The target is a DUF5615 family PIN-like protein from Argonema: MKLLLDECIDRKLAKEFVGYEVKTVSQMGWAGTKNGQLLALAAAEFDIFITVDRNLSFQQNLPEFDIAVIVLQASSNRLADLTPLIPKVLGALPTAINGQAIVIGK

The starting design is a minibinder of 89 residues: QSLRDKLRIAENAQLRRRIVREMEEEKGEILTEEELLRAVRRLFKKHSVSIGLMGSVIREAVRKLFPEKGAEEQAKIARRVMEEYLAEN

A model of the two together, with the target as the first chain:
């Protein structure tokens, strides 16, 4: 199971996904790519896209894309505010479904 | 709305399977990454493949057509083919 972290997410968060292969949008050379094209690129290699963009499902018709999405909702996008969500994210990963978003918040 | 989303997902899965099967029927002529890209260009046009389906079709095609390659190399091929296709369009 391969995970792609959105470019706005601190790369240090990747260390919290022990046992998973994790890359960032920037590491893939996809920084600045619009969400529709980004999801299309990601589906060729990744199983799950992890983002802080709360509006992604309103902007994109997610059922058209063969990748699962996890949306992190914390008080800020700072590492310290995202890290506490990781236990819930890890529990949700096995239930992720292509074309759907799971929202994880406190 | 939820039913419409489920039907869309099922339709895309069926189309993906059909396109990958068409590529498998040509496997004797798709031996290289460049030959795969040519098949992708032709079949995505033939089936009017939406951008949302393209990546998963390429991913599955690489797995089926180049099974002798390891998973990391398969992922690199799929990435390059997808990137090159999108750069052209």

The site takes in the target's Met28 and Trp30, a helical patch formed by Ala40, Leu41 and Ala44, the adjoining loop from Glu45 to Asp47, and the stretch from Pro63 to Asp66. It mixes nonpolar surface with acidic side chains, and the binder meets it with helices 1, 3 and 4. All structures and binding effects described here come from computation, and none from measurement at the bench.

What does Arg59His do in the binder's helix 3? It makes a far poorer predicted binder than the starting design. Arg59 lies against the target's Ala44 and Glu45, hydrogen bonds to the backbone of Glu45 and Phe46, and forms a salt bridge with Asp47. The variant cannot be placed reliably on the target, so its contacts are unknown. Histidine is shorter and mostly uncharged, and probably cannot serve both the backbone and the acid.

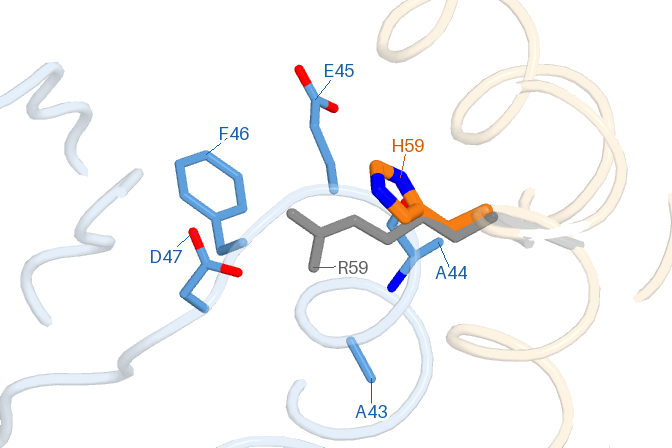
Arg59His near the target's Ala44, Glu45, Phe46 and Asp47, with the old side chain gray, the new one orange and target residues blue. Each close-up shows one of several predicted models, with close polar atoms joined by dashes; the text follows the consensus of the predictions, so the two can differ.

How does Ser56Asn, a turn earlier in that helix, fare? Predicted affinity is lower. The binder's Ser56 rests against the target's Asp66 and hydrogen bonds to it. Asparagine keeps the contact but bonds to the backbone of Asp66 instead, which suggests that the small hydroxyl has the better geometry here.

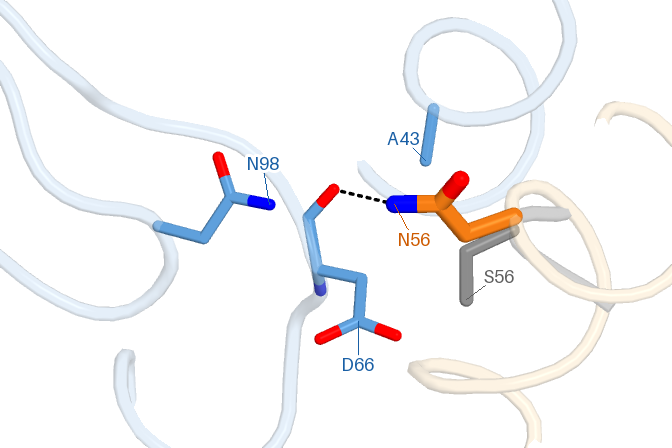
Ser56Asn with the target's Ala43, Asp66 and Asn98.

What happens when Ile9Glu in helix 1 is combined with Arg59Ile? The variant is predicted to bind much more weakly. It has no dependable modelled position, whereas the original Ile9 meets the target's Pro63 and Arg59 engages the loop around Glu45. Isoleucine offers that loop neither charge nor side-chain hydrogen bonds. This is a plausible cause, given the histidine result, but the two substitutions cannot be separated.

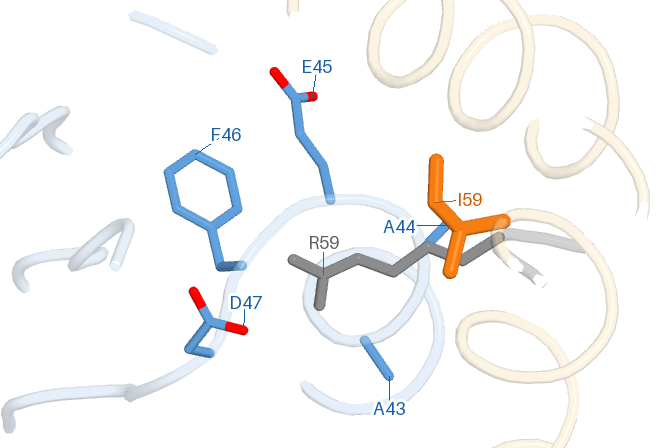
Arg59Ile, with the variant laid onto the earlier design's pose, beside target residues Ala43 to Asp47.

What is the effect of Leu86Asn in helix 4? It is expected to hurt. Both the old and new side chains touch the target's Leu41, so the likely difference is the quality of the contact. A polar amide is a poor partner for a hydrocarbon side chain.

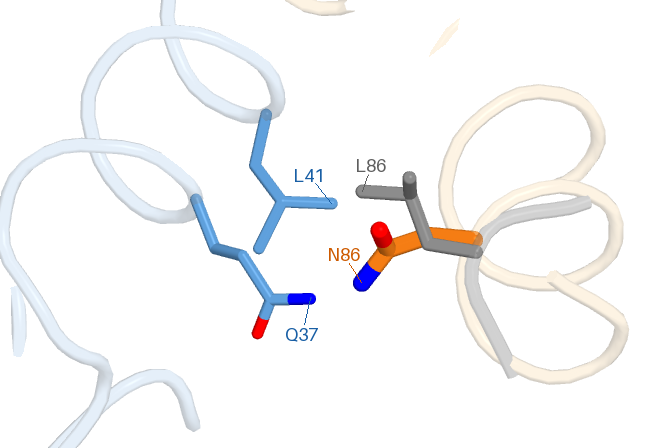
Leu86Asn with the target's Gln37 and Leu41.

How do Asn12His in helix 1 and Arg79Lys in helix 4 perform together? They give a better predicted binder, which becomes the current lead. Asn12 only grazes the target's Pro63 and Glu64, while His12 settles against Glu64 and Asp66 and hydrogen bonds to Asp66. Lys79 keeps the arginine's contacts with the target's Met28 and Trp30, trading a salt bridge with Glu45 for a hydrogen bond to the Met28 backbone. The binder's Ile9 also leaves Pro63. Either new bond could contribute, so the credit belongs to the pair, and both substitutions are carried forward.

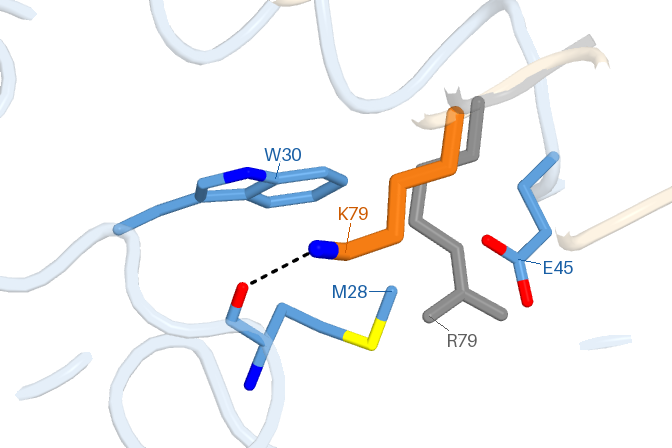
Arg79Lys with the target's Met28, Trp30 and Glu45.

What comes of Leu53Tyr in helix 3 together with Glu83Trp in helix 4? Predicted affinity is far lower than that of the current lead. Leu53 hardly reaches the target's Glu64 and Asp66, whereas Tyr53 lies against both and hydrogen bonds to the Pro63 backbone. Trp83 meets the target's Trp30 and Leu41 but gives up the hydrogen bond from Glu83 to Trp30. The binder also loses contact between its Arg8 and Pro63, and between its Ile51 and Phe65. The large rings may disturb the surrounding fit, though neither can be blamed alone.

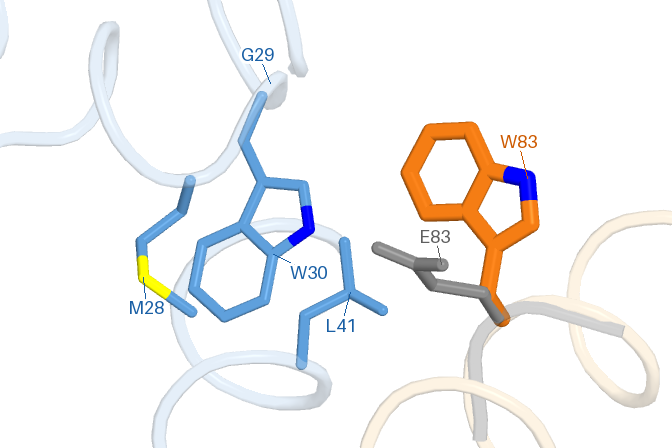
Glu83Trp with the target's Met28, Gly29, Trp30 and Leu41.

Does Ile9Met change anything? It is predicted to be harmless, with no clear gain, and is not kept. In the current lead, the binder's Ile9 just brushes the target's Ile97 and Asn98. Methionine makes fuller contact with Ile97, but that appears to count for little.

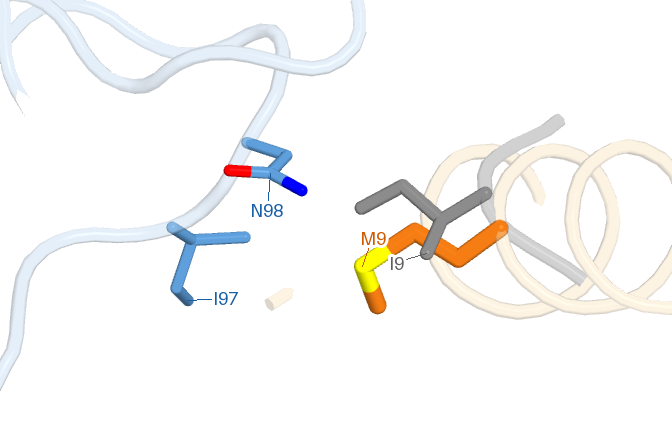
Ile9Met with the target's Ile97 and Asn98.

How does the binder respond to Glu83Ile? The substitution is predicted to be very harmful. The hydrogen bond to the target's Trp30 disappears, and isoleucine only skims Trp30 and Leu41. A new contact between the binder's Ile9 and the target's Gly99 does not compensate. Both replacements of Glu83 lose the same bond, suggesting that this position needs an acceptor for the tryptophan's ring NH more than it needs nonpolar surface.

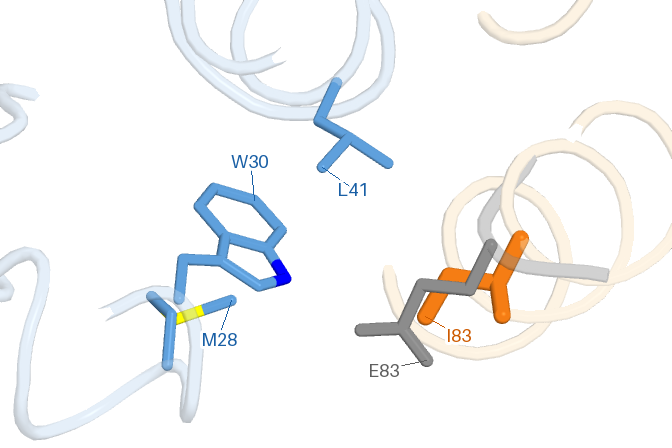
Glu83Ile with the target's Met28, Trp30 and Leu41.

What about Ile9Val? Predicted affinity is essentially unchanged, and isoleucine stays. The shorter valine loses the slight contact with the target's Ile97 and keeps a faint one with Asn98. With isoleucine, methionine and valine all comparable, position 9 seems to be a forgiving edge of the interface.

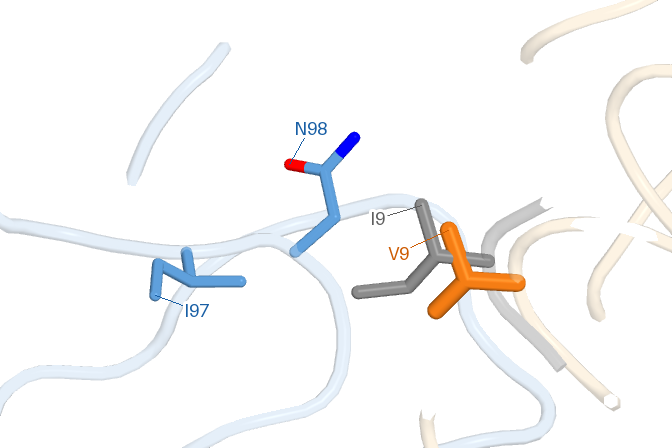
Ile9Val with the target's Ile97 and Asn98.

Where does Met82Leu in helix 4 leave the design? It is expected neither to help nor to hurt, so the current lead stands. Met82 spans the target's Ala40, Leu41 and Ala44, while leucine meets only Leu41. The binder's His12 also loses its hydrogen bond to Asp66. The contacts do not explain why these losses cost so little, though leucine does preserve the position's nonpolar character.

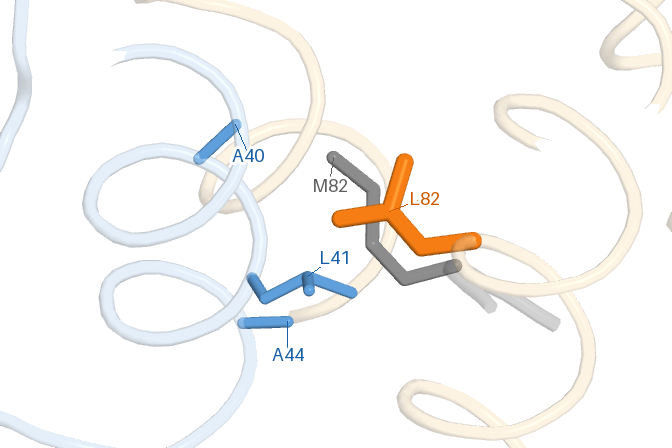
Met82Leu with the target's Ala40, Leu41 and Ala44.

What follows from Ala75Arg, also in helix 4? The variant is a much poorer predicted binder. Ala75 sits against the target's Glu45, and arginine keeps that contact while adding a salt bridge. The binder's Arg59, Lys79 and Leu86 also gain contacts with Phe46, Glu45 and Gln37, respectively. These gains do not account for the outcome. One possibility is that a long side chain is hard to accommodate where alanine already reaches the target.

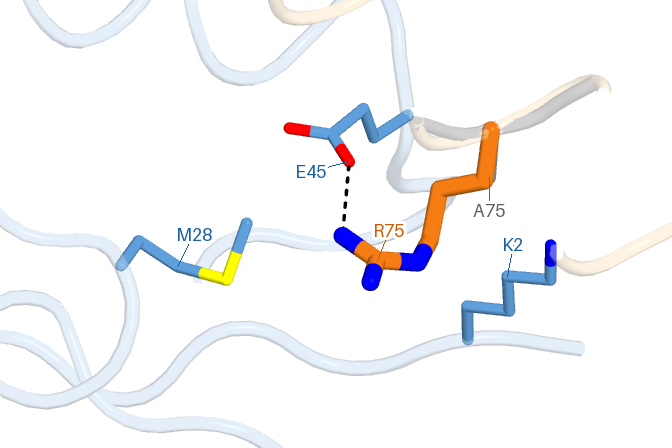
Ala75Arg with the target's Lys2, Met28 and Glu45.

How does Lys79Tyr compare with the current lead? It is predicted to bind far more weakly. The binder's Lys79 runs along the target's Met28 and Trp30 and hydrogen bonds to the Met28 backbone, while the tyrosine variant yields no trustworthy arrangement of the complex. Arginine and lysine both fit here, so a flexible, positively charged side chain probably suits this spot better than a rigid ring.

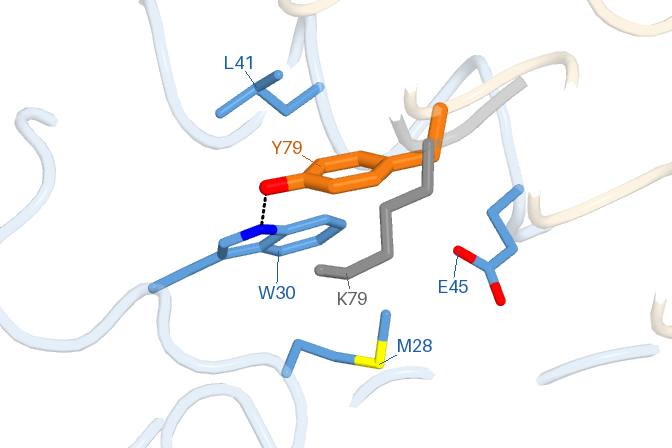
Lys79Tyr with the target's Met28, Trp30, Leu41 and Glu45.

What does pairing Arg59Gln with Ala75Met do? It is expected to hurt badly. Both original residues touch the target's Glu45, and with both replaced the binder's placement is too uncertain to read contacts from. Glutamine can donate hydrogen bonds but cannot form the salt bridge with Asp47, and methionine adds bulk at position 75. Each position has already proved sensitive on its own, so either or both may be responsible.

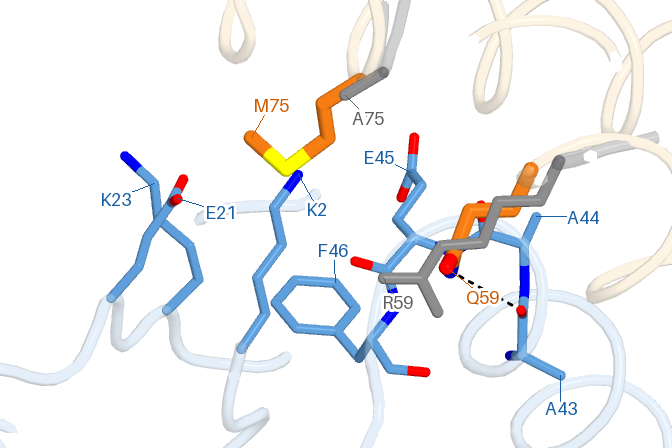
Arg59Gln and Ala75Met with target residues including Lys2, Ala44, Glu45 and Phe46.

How does the design take Ser56Gln? Predicted affinity is much lower. Glutamine still touches the target's Asp66, but replaces serine's hydrogen bond with bonds to the backbone of Ala43 and Asp66. As with asparagine, the amide finds backbone partners yet does worse, suggesting that the space favors serine's small size and short reach.

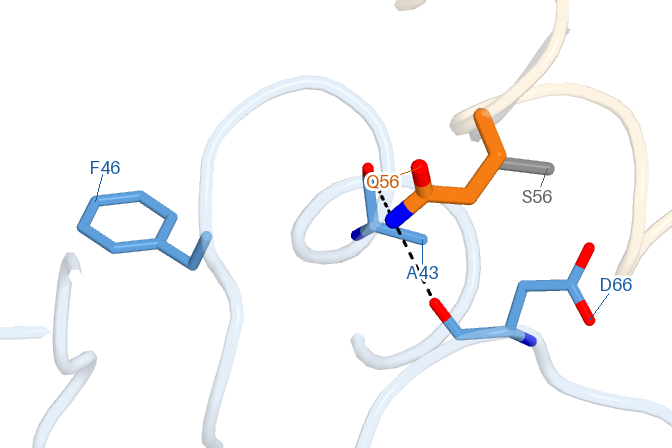
Ser56Gln with the target's Ala43, Phe46 and Asp66.

What is the result of Gly52Asn in helix 3? It is predicted to be strongly harmful. The binder's Gly52 makes a backbone-to-backbone hydrogen bond with the target's Asp66, which asparagine replaces with contacts to Glu64 and Phe65. The binder's His12 loses its bond to Asp66 and its Ile51 leaves Phe65, although Leu86 now reaches Gln37. Having no side chain probably lets glycine bring the two backbones close enough to bond.

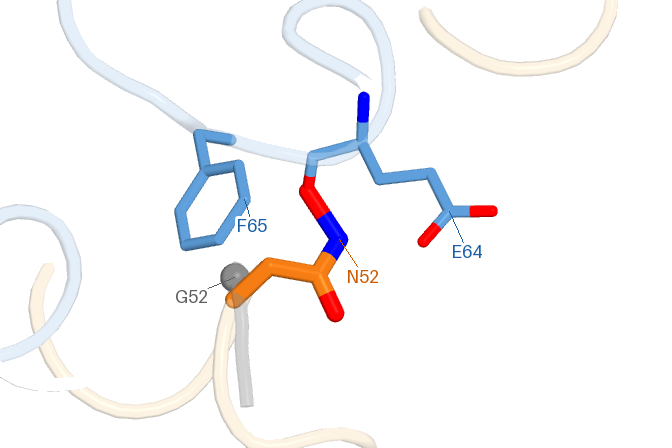
Gly52Asn with the target's Glu64 and Phe65.

What does Asp5Ala in helix 1 bring? The variant is predicted to bind more tightly and becomes the current lead. Asp5 lies against the target's Pro63, whereas Ala5 meets Gln100, and the binder's Ile9 now rests on Asn98. Removing a negative charge near an acidic stretch of the target may help, as may alanine's preference for helices.

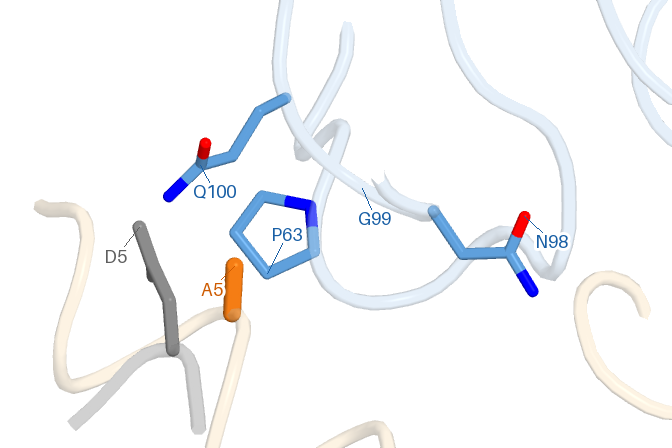
Asp5Ala with the target's Pro63, Asn98, Gly99 and Gln100.

The best design overall carries Asp5Ala, Asn12His and Arg79Lys. It is a far better predicted binder than the starting design, and its interface is modelled with confidence.

Its sequence is: QSLRAKLRIAEHAQLRRRIVREMEEEKGEILTEEELLRAVRRLFKKHSVSIGLMGSVIREAVRKLFPEKGAEEQAKIAKRVMEEYLAEN

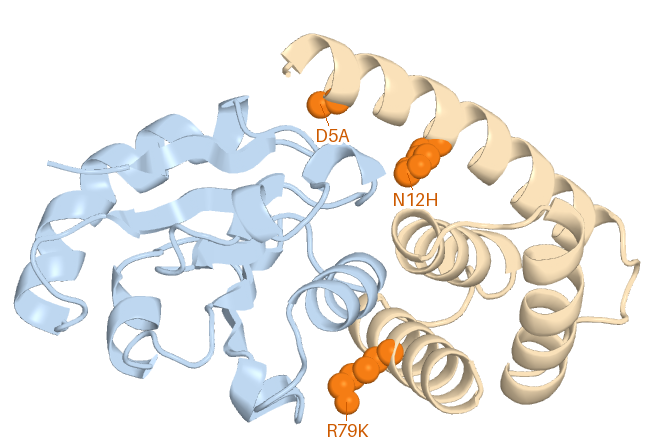
The whole final complex, with the target pale blue, the binder pale orange and side chains that differ from the start shown as orange spheres.

Against this target, the predictions favor a few well-placed polar groups around a nonpolar patch. The binder's Arg59 supplies charge and hydrogen bonds to the target's Glu45 to Asp47 loop, Gly52 and Ser56 fit closely against Asp66, and Glu83 bonds to Trp30. Nonpolar side chains at binder positions 82 and 86 cover the target's Leu41. His12 and Lys79 are favored as a pair, alanine is preferred at 5 and 75, and position 9 accepts several nonpolar residues. The changes to avoid are replacing Arg59, enlarging 52, 56 or 75, putting an aromatic ring at 79, removing the acceptor at 83 and making 86 polar. Extra contacts alone do not ensure higher predicted affinity, especially when they displace an existing hydrogen bond.